Q: The target is a bacterial DUF6883 domain-containing protein, possibly just one domain of it: MKLADIADSIRIDPRKLTHYVLDPDSPHGRHKAVLFEKLLGFTKENYRDLIRQLEGGAMKAEITFHSEDRFGKRYTADIPVKGTEGRHAVIRTGWITVPESREAHLVTLYVRKKI

The starting nanobody, numbered sequentially along its chain, is: QVQLQESGGGLVQAGGSLRLSCAASGSIFSAILMGWYRQAPGKEREFVAGIVVGGKILYADSVKGRFTISRDNAKNTVYLQMNSLKPEDTAVYYCAVELWLPGDDDSDEPKIKYYWGQGTQVTVSS

Backbone model:
Amino acid sequence: MKLADIADSIRIDPRKLTHYVLDPDSPHGRHKAVLFEKLLGFTKENYRDLIRQLEGGAMKAEITFHSEDRFGKRYTADIPVKGTEGRHAVIRTGWITVPESREAHLVTLYVRKKI
Amino acid sequence: QVQLQESGGGLVQAGGSLRLSCAASGSIFSAILMGWYRQAPGKEREFVAGIVVGGKILYADSVKGRFTISRDNAKNTVYLQMNSLKPEDTAVYYCAVELWLPGDDDSDEPKIKYYWGQGTQVTVSS
């Protein structure tokens, strides 16, 4: 099952990147920011290429159901991305569809450890 | 770690109004929800109002039309305007943030985690 099977569109708020996962000063994001830079070369100065790759890959990615409650249904998707200097990794992304919506919102992302 | 600080509780007569504030000390851009729960003595904590990722606002049926939630993203602060208060609104009100965090190294499963404020008492006298 792909993200496109449960959503008609996606939304990525760039502040998820610039003020969270790529922000070295974010209390919950700084560990992620170190890994994004070290493993892929992404920073909040060049985040637009990361967004473009996520937008290009998200709808065709295989999804895994995570959970459902009154706030929506949650899915994960692993999206391969290319970084700088020939680096590449798989990004685990977390998506939610709020009730009565076919729009998937990016909630979290991180470099998937392993292999 | 997110630290949440509520303010604005107090004693008010039925029909009155209060405005609660909750300031978050950390980034909330990973949040699925930022909002309010309440717990009356002898009852379970219950959802009151929340802003979900993407901006959708949800209210419990018992408060619709009387309570309004809003957010100031620049201040990492959420507000709950409570109008037409009733004695049954008496409770400790908790600010809550639900985050979806990376999993442990071994599982790599993302985890849902709630952060709670200390609570602020709202007492509505008849």

A: Nothing here rests on binding measurements; every structure and outcome is a prediction.

Q: How does a candidate with F29S in CDR1 and E98R in CDR3 compare with the start?

A: It is superior by the score and becomes the baseline. The binder's Glu98 forms a salt bridge with target Arg74 but lies close to the like charge of target Asp69. Arg98 pairs with Asp69 instead, plausibly turning repulsion into attraction. Ser29 gives up the phenylalanine's packing on target Arg15 and His19, keeps a backbone hydrogen bond to Lys16 and touches Tyr20. Both mutations carry forward, though their contributions cannot be separated.

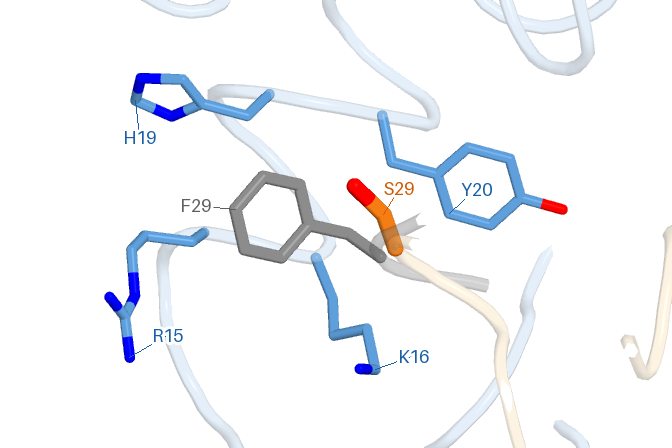
F29S is shown with target Arg15, Lys16, His19 and Tyr20, the old side chain in gray, the new in orange and target residues in blue. Dashes in these pictures mark polar contacts in a single prediction; the text follows the consensus of the predictions, so the two can differ.

Q: What about S29Y, with G54D in CDR2?

A: The pair is computed to be neutral, so the baseline stays. Tyr29 restores aromatic packing on target Arg15 and His19, and Asp54 reaches target Val98 and His105, which the glycine hardly contacts. Meanwhile, binder Asp105 loses its salt bridge to target Lys113. The added contact brings no net benefit.

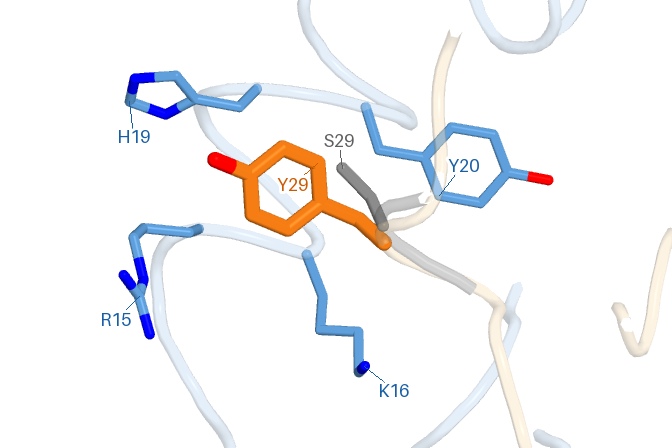
S29Y appears beside target Arg15, Lys16, His19 and Tyr20.

Q: And L101A with P110R, both in CDR3?

A: That candidate is inferior by the score. Ala101 trades the leucine's packing on target His28 for contacts with Tyr20 and Thr108. Arg110 keeps the backbone hydrogen bond to target His66 but loses the proline's packing on Thr76 and Tyr110. Binder Pro102 also loses its packing, suggesting a wider disturbance of the loop.

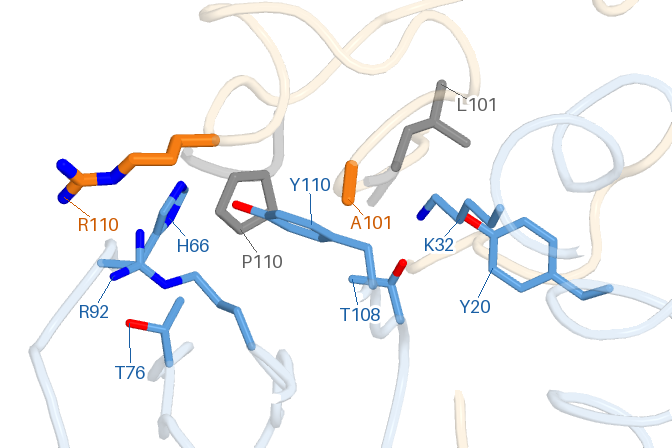
L101A and P110R are drawn with target Tyr20, His66, Thr76, Thr108 and Tyr110.

Q: What happens with I32R in CDR1 and P102V in CDR3?

A: The result is computed to be strongly unfavorable. In the baseline, Ile32 rests on target Arg74, Ile96 and Val107, and Pro102 on target Tyr20, Lys32 and Tyr110. The candidate has no reliable predicted pose, so its contacts are unknown. A long, positive side chain might fit poorly between hydrophobic residues and another arginine, but either mutation could be responsible.

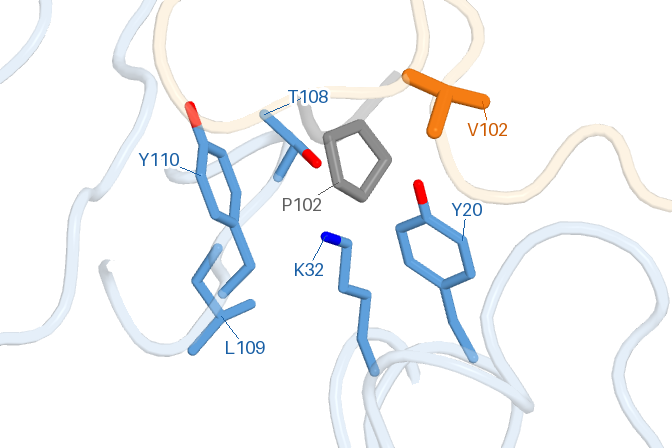
P102V is laid onto the baseline's pose near target Tyr20, Lys32 and Tyr110.

Q: How do S27L and S30L fare in CDR1?

A: They leave the score about level. Leu27 packs against target Tyr20 and His28, whereas the serine only grazes the target. Leu30 meets Tyr20, as its serine does. Binder Ser29 and Leu101 lose their packing on those same residues, so the leucines may simply redistribute contact.

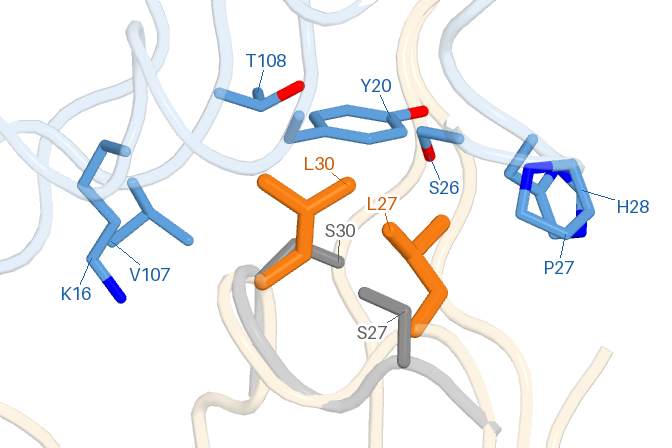
S27L and S30L are shown with target Tyr20, Ser26, Pro27 and His28.

Q: What do P110W and Y115N do in CDR3?

A: Together they are computed to be unfavorable. Trp110 retains the proline's contacts and spreads onto target Arg92, Thr93, Gly94 and Thr108. Asn115 loses the tyrosine's faint contact with target His28. Binder Ser30, Val53 and Leu101 all lose packing, so accommodating the large ring may cost contact elsewhere.

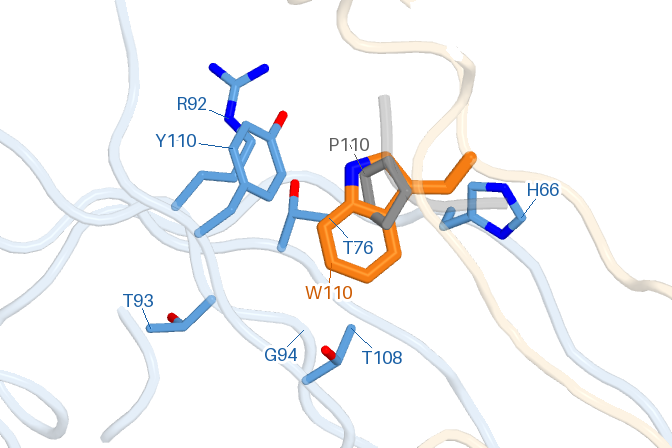
P110W is drawn with target His66, Thr76, Arg92, Thr108 and Tyr110.

Q: And G103I with P110K, in the same loop?

A: By the score, this candidate is inferior. Ile103 loses the glycine's backbone hydrogen bond to target Lys32, although binder Pro102 picks one up. Lys110 only brushes target His66. Three different replacements of binder Pro110 have now accompanied a decline, each with another mutation, which suggests that its compact ring and restrained backbone suit this site.

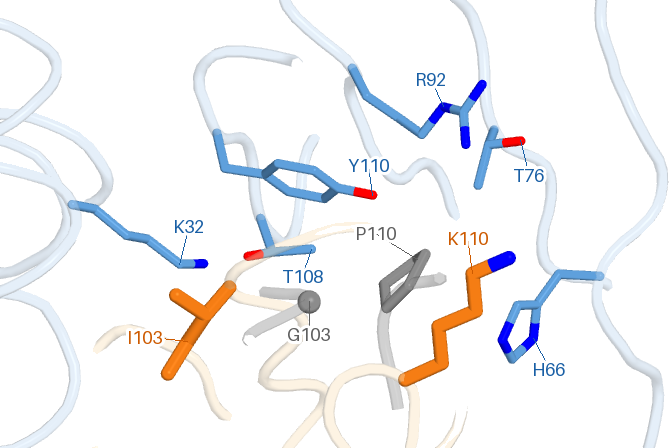
G103I and P110K appear with target Lys32, His66, Thr76 and Tyr110.

Q: What if S29F restores the original phenylalanine, alongside S30H?

A: The computed effect is neutral. Phe29 packs on target Arg15, Lys16 and His19, while His30 takes over the serine's contact with target Tyr20. Since serine, tyrosine and phenylalanine all appear acceptable at binder position 29, E98R is the likelier source of the earlier gain.

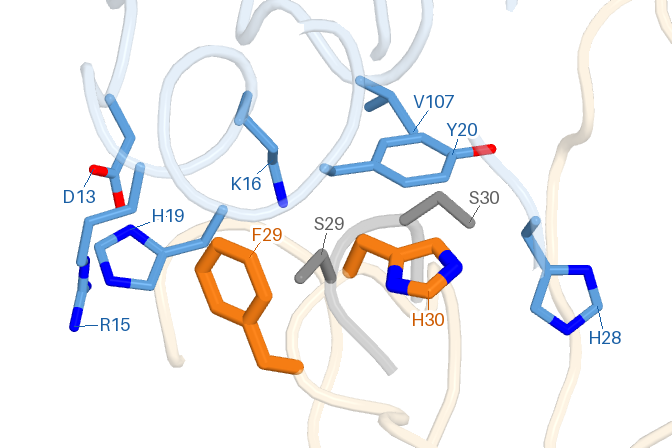
S29F and S30H are shown near target Arg15, Lys16, His19 and Tyr20.

Q: How does V53I in CDR2 combine with P102F?

A: The combination is inferior by the score. Ile53 keeps the valine's packing on target Ile96 and His105 and adds Val107. Phe102 holds target Tyr110 but loses the proline's contacts with Tyr20 and Lys32. Binder Gly103, Asp105 and Asp108 each lose a polar interaction, perhaps because CDR3 sits differently.

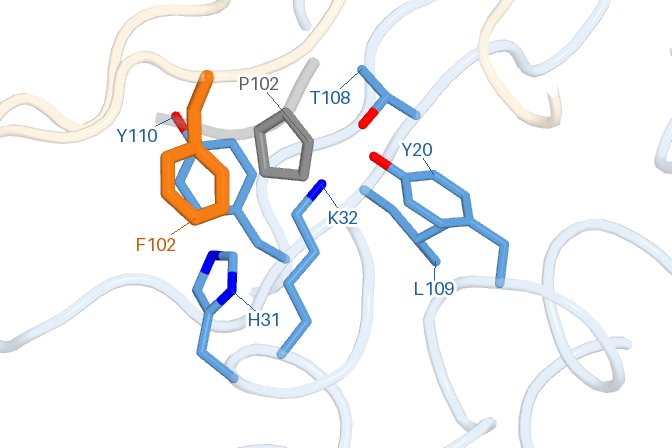
P102F is drawn with target Tyr20, Lys32 and Tyr110.

Q: And V53I paired with L101I?

A: This pairing is computed to be unfavorable. Ile53 still meets target Ile96 and His105, and Ile101 still meets target His28, so the local contacts do not explain the decline. Elsewhere, CDR3 loses links to target Lys32, Arg92 and Lys113. V53I is common to both of these declines but is never tested alone.

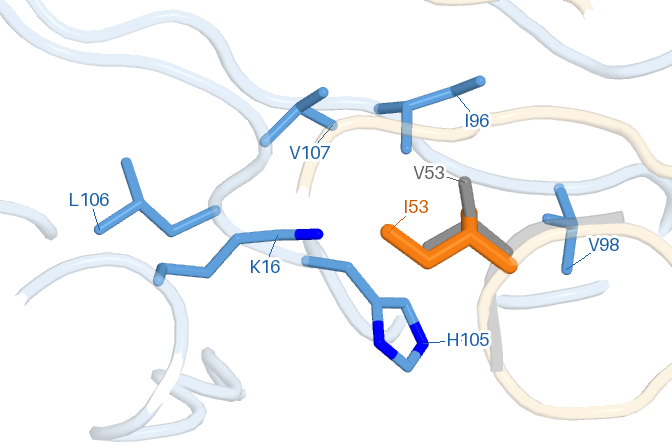
V53I appears with target Ile96, His105 and Val107.

Q: What about I32V together with P102V?

A: This candidate scores on a par with the baseline. Val32 keeps the hydrophobic contacts with target Ile96 and Val107, losing Arg74. Val102 makes backbone hydrogen bonds to target Lys32 and Thr108 and packs along Thr108, Leu109 and Tyr110. Valine can therefore be tolerated at binder position 102, which points to I32R as the main cause of the earlier collapse.

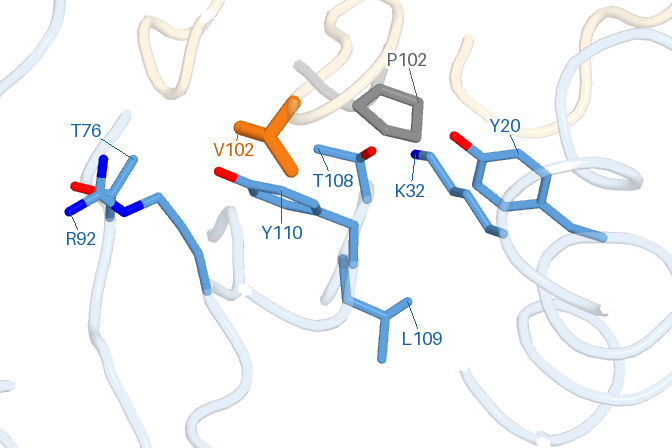
P102V is shown with target Lys32, Thr108, Leu109 and Tyr110.

Q: What comes of the CDR3 mutations D108R and E109T?

A: They are computed to be neutral overall. Arg108 loses the aspartate's salt bridges to target Arg92 and Arg112 but keeps a backbone hydrogen bond to Tyr110. Thr109 packs on target His66, which the glutamate only grazes. A new salt bridge between binder Asp106 and target Lys32 may partly compensate for the charge reversal.

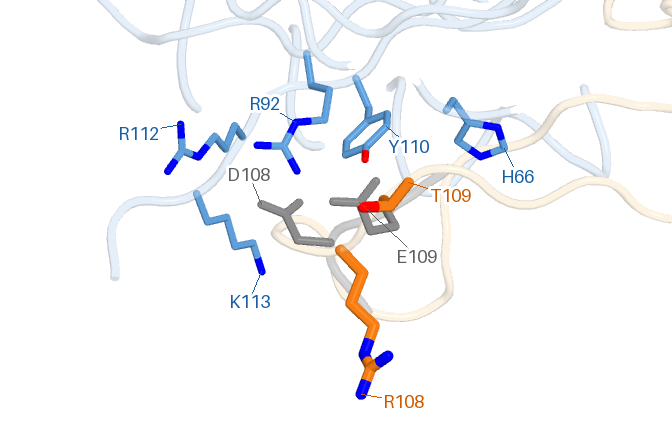
D108R and E109T are drawn with target His66, Arg92, Tyr110 and Arg112.

Q: How do the acidic mutations I32D and G54E fare?

A: The score ranks them as inferior. Asp32 gains a salt bridge to target Arg74, yet places a charge against Ile96 and Val107, where shedding water is probably costly. Glu54 reaches target Arg11 and His105 but approaches the like charge of Asp13. Binder Arg98 also ends up near target Arg74, another possible repulsion.

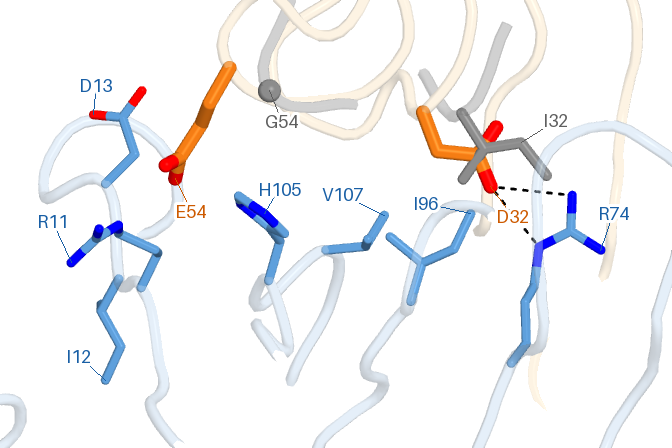
I32D and G54E appear with target Arg11, Asp13, Arg74, Ile96 and Val107.

Q: And G54D with P102T?

A: That is computed to be unfavorable. Asp54 again touches target Val98 and His105. Thr102 exchanges the proline's packing on target Tyr20 and Lys32 for a backbone hydrogen bond to Lys32 and contact with Thr108, while CDR3 loses salt bridges to target Arg92 and Lys113. G54D is tolerated alongside S29Y, so suspicion falls on the threonine, which is shaped like valine but more polar.

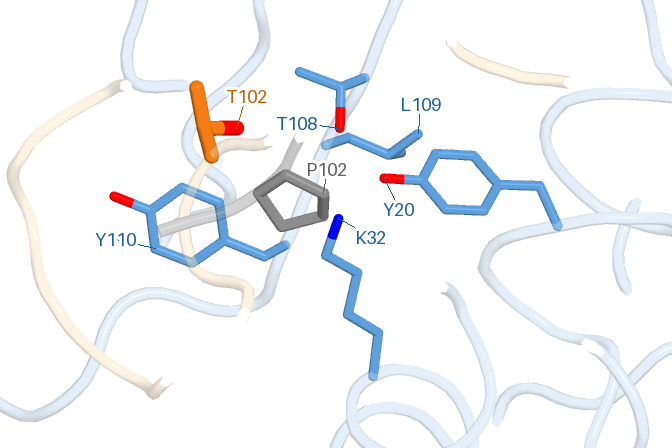
P102T is shown beside target Tyr20, Lys32, Thr108 and Tyr110.

Q: What happens with R98G and I112P in CDR3?

A: The candidate comes out inferior by the score. Gly98 cannot make the arginine's salt bridge to target Asp69, and Pro112 loses the isoleucine's packing on target His66 and Arg74. Neither keeps a stable contact, and both could also alter the loop's backbone shape.

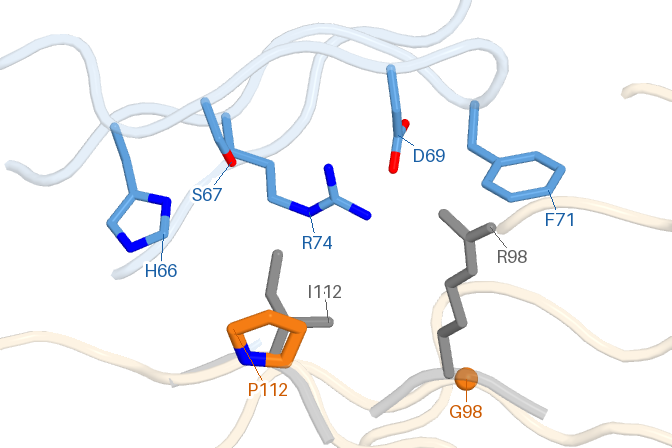
R98G and I112P are drawn with target His66, Asp69 and Arg74.

Q: What about V52L in CDR2 with I112V in CDR3?

A: These mutations are computed to be favorable, and both carry forward into a new baseline. Leu52 keeps the valine's packing on target Phe71 and Val98 and extends to Pro99. Val112 stays against target Arg74 while giving up His66. The leucine's better coverage of a hydrophobic patch is a plausible explanation, though neither mutation is isolated.

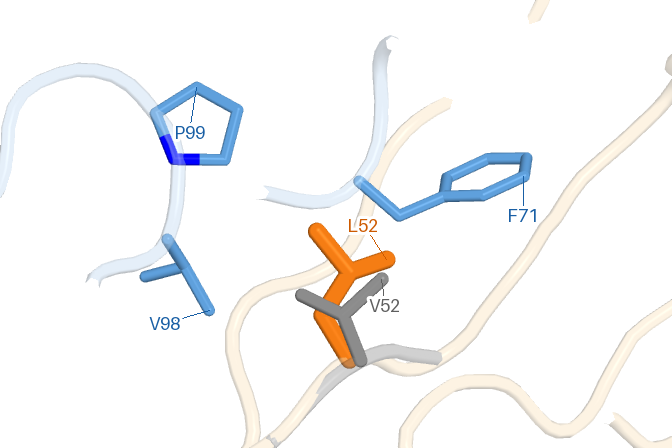
V52L appears with target Phe71, Val98 and Pro99.

Q: How do L33A in CDR1 and G103P in CDR3 compare with that baseline?

A: The score is essentially unchanged, and neither is kept. Ala33 still contacts target Phe71 despite being smaller than leucine. Pro103 preserves the glycine's backbone hydrogen bond to target Lys32 and adds packing on Tyr110. Losses elsewhere, including binder Ile32's contact with target Val107, may offset that addition.

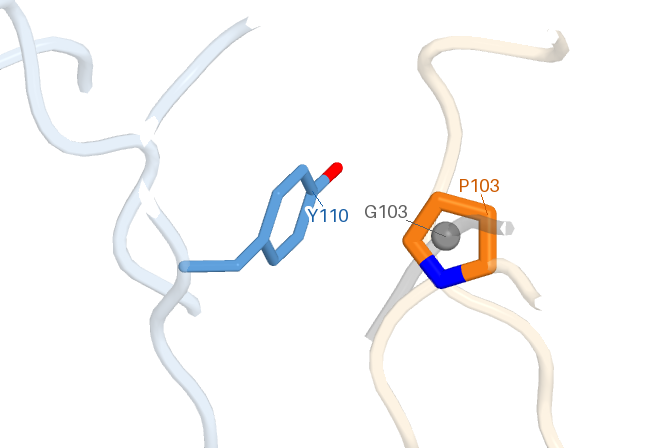
G103P is shown next to target Tyr110.

Q: Which design is best overall?

A: The baseline carrying F29S, V52L, E98R and I112V is far superior to the start by the score, and its predicted interface is confident. Its sequence is: QVQLQESGGGLVQAGGSLRLSCAASGSISSAILMGWYRQAPGKEREFVAGILVGGKILYADSVKGRFTISRDNAKNTVYLQMNSLKPEDTAVYYCAVRLWLPGDDDSDEPKVKYYWGQGTQVTVSS

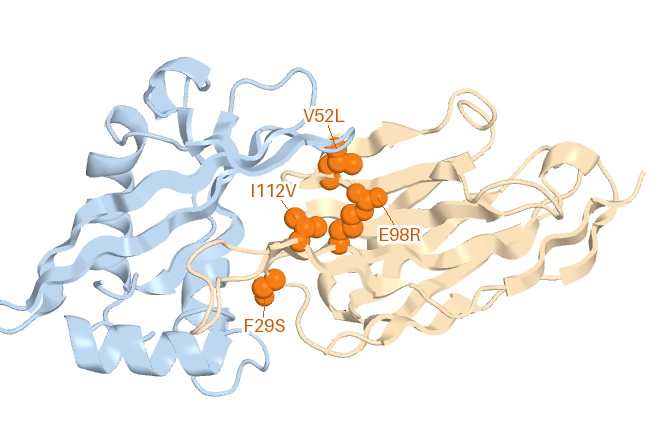
The final complex has the target in pale blue, the binder in pale orange and side chains that differ from the start as orange spheres.

Q: What does this target want from a binder?

A: The predictions favor hydrophobic cover for target Phe71, Val98 and Pro99, supplied by binder Leu52 with help from Leu33, Leu58 and framework Phe47. They favor isoleucine or valine at binder position 32 against target Ile96 and Val107, and arginine at binder position 98 opposite target Asp69.

In CDR3, Trp100 lies across target His66, Arg74, Gly94, Trp95 and Val107 and looks central, although it is never mutated. The preferred loop has proline at 110, proline or possibly valine at 102, and a branched hydrophobic residue at 112. Binder positions 27, 29 and 30 appear permissive, and even Asp108's salt bridges seem replaceable.

With the caution that every mutation comes in a pair, the predictions argue against charge at binder position 32, long or bulky replacements for Pro110, phenylalanine or threonine at 102, isoleucine at 53, and removing the contacts of positions 98 and 112 together.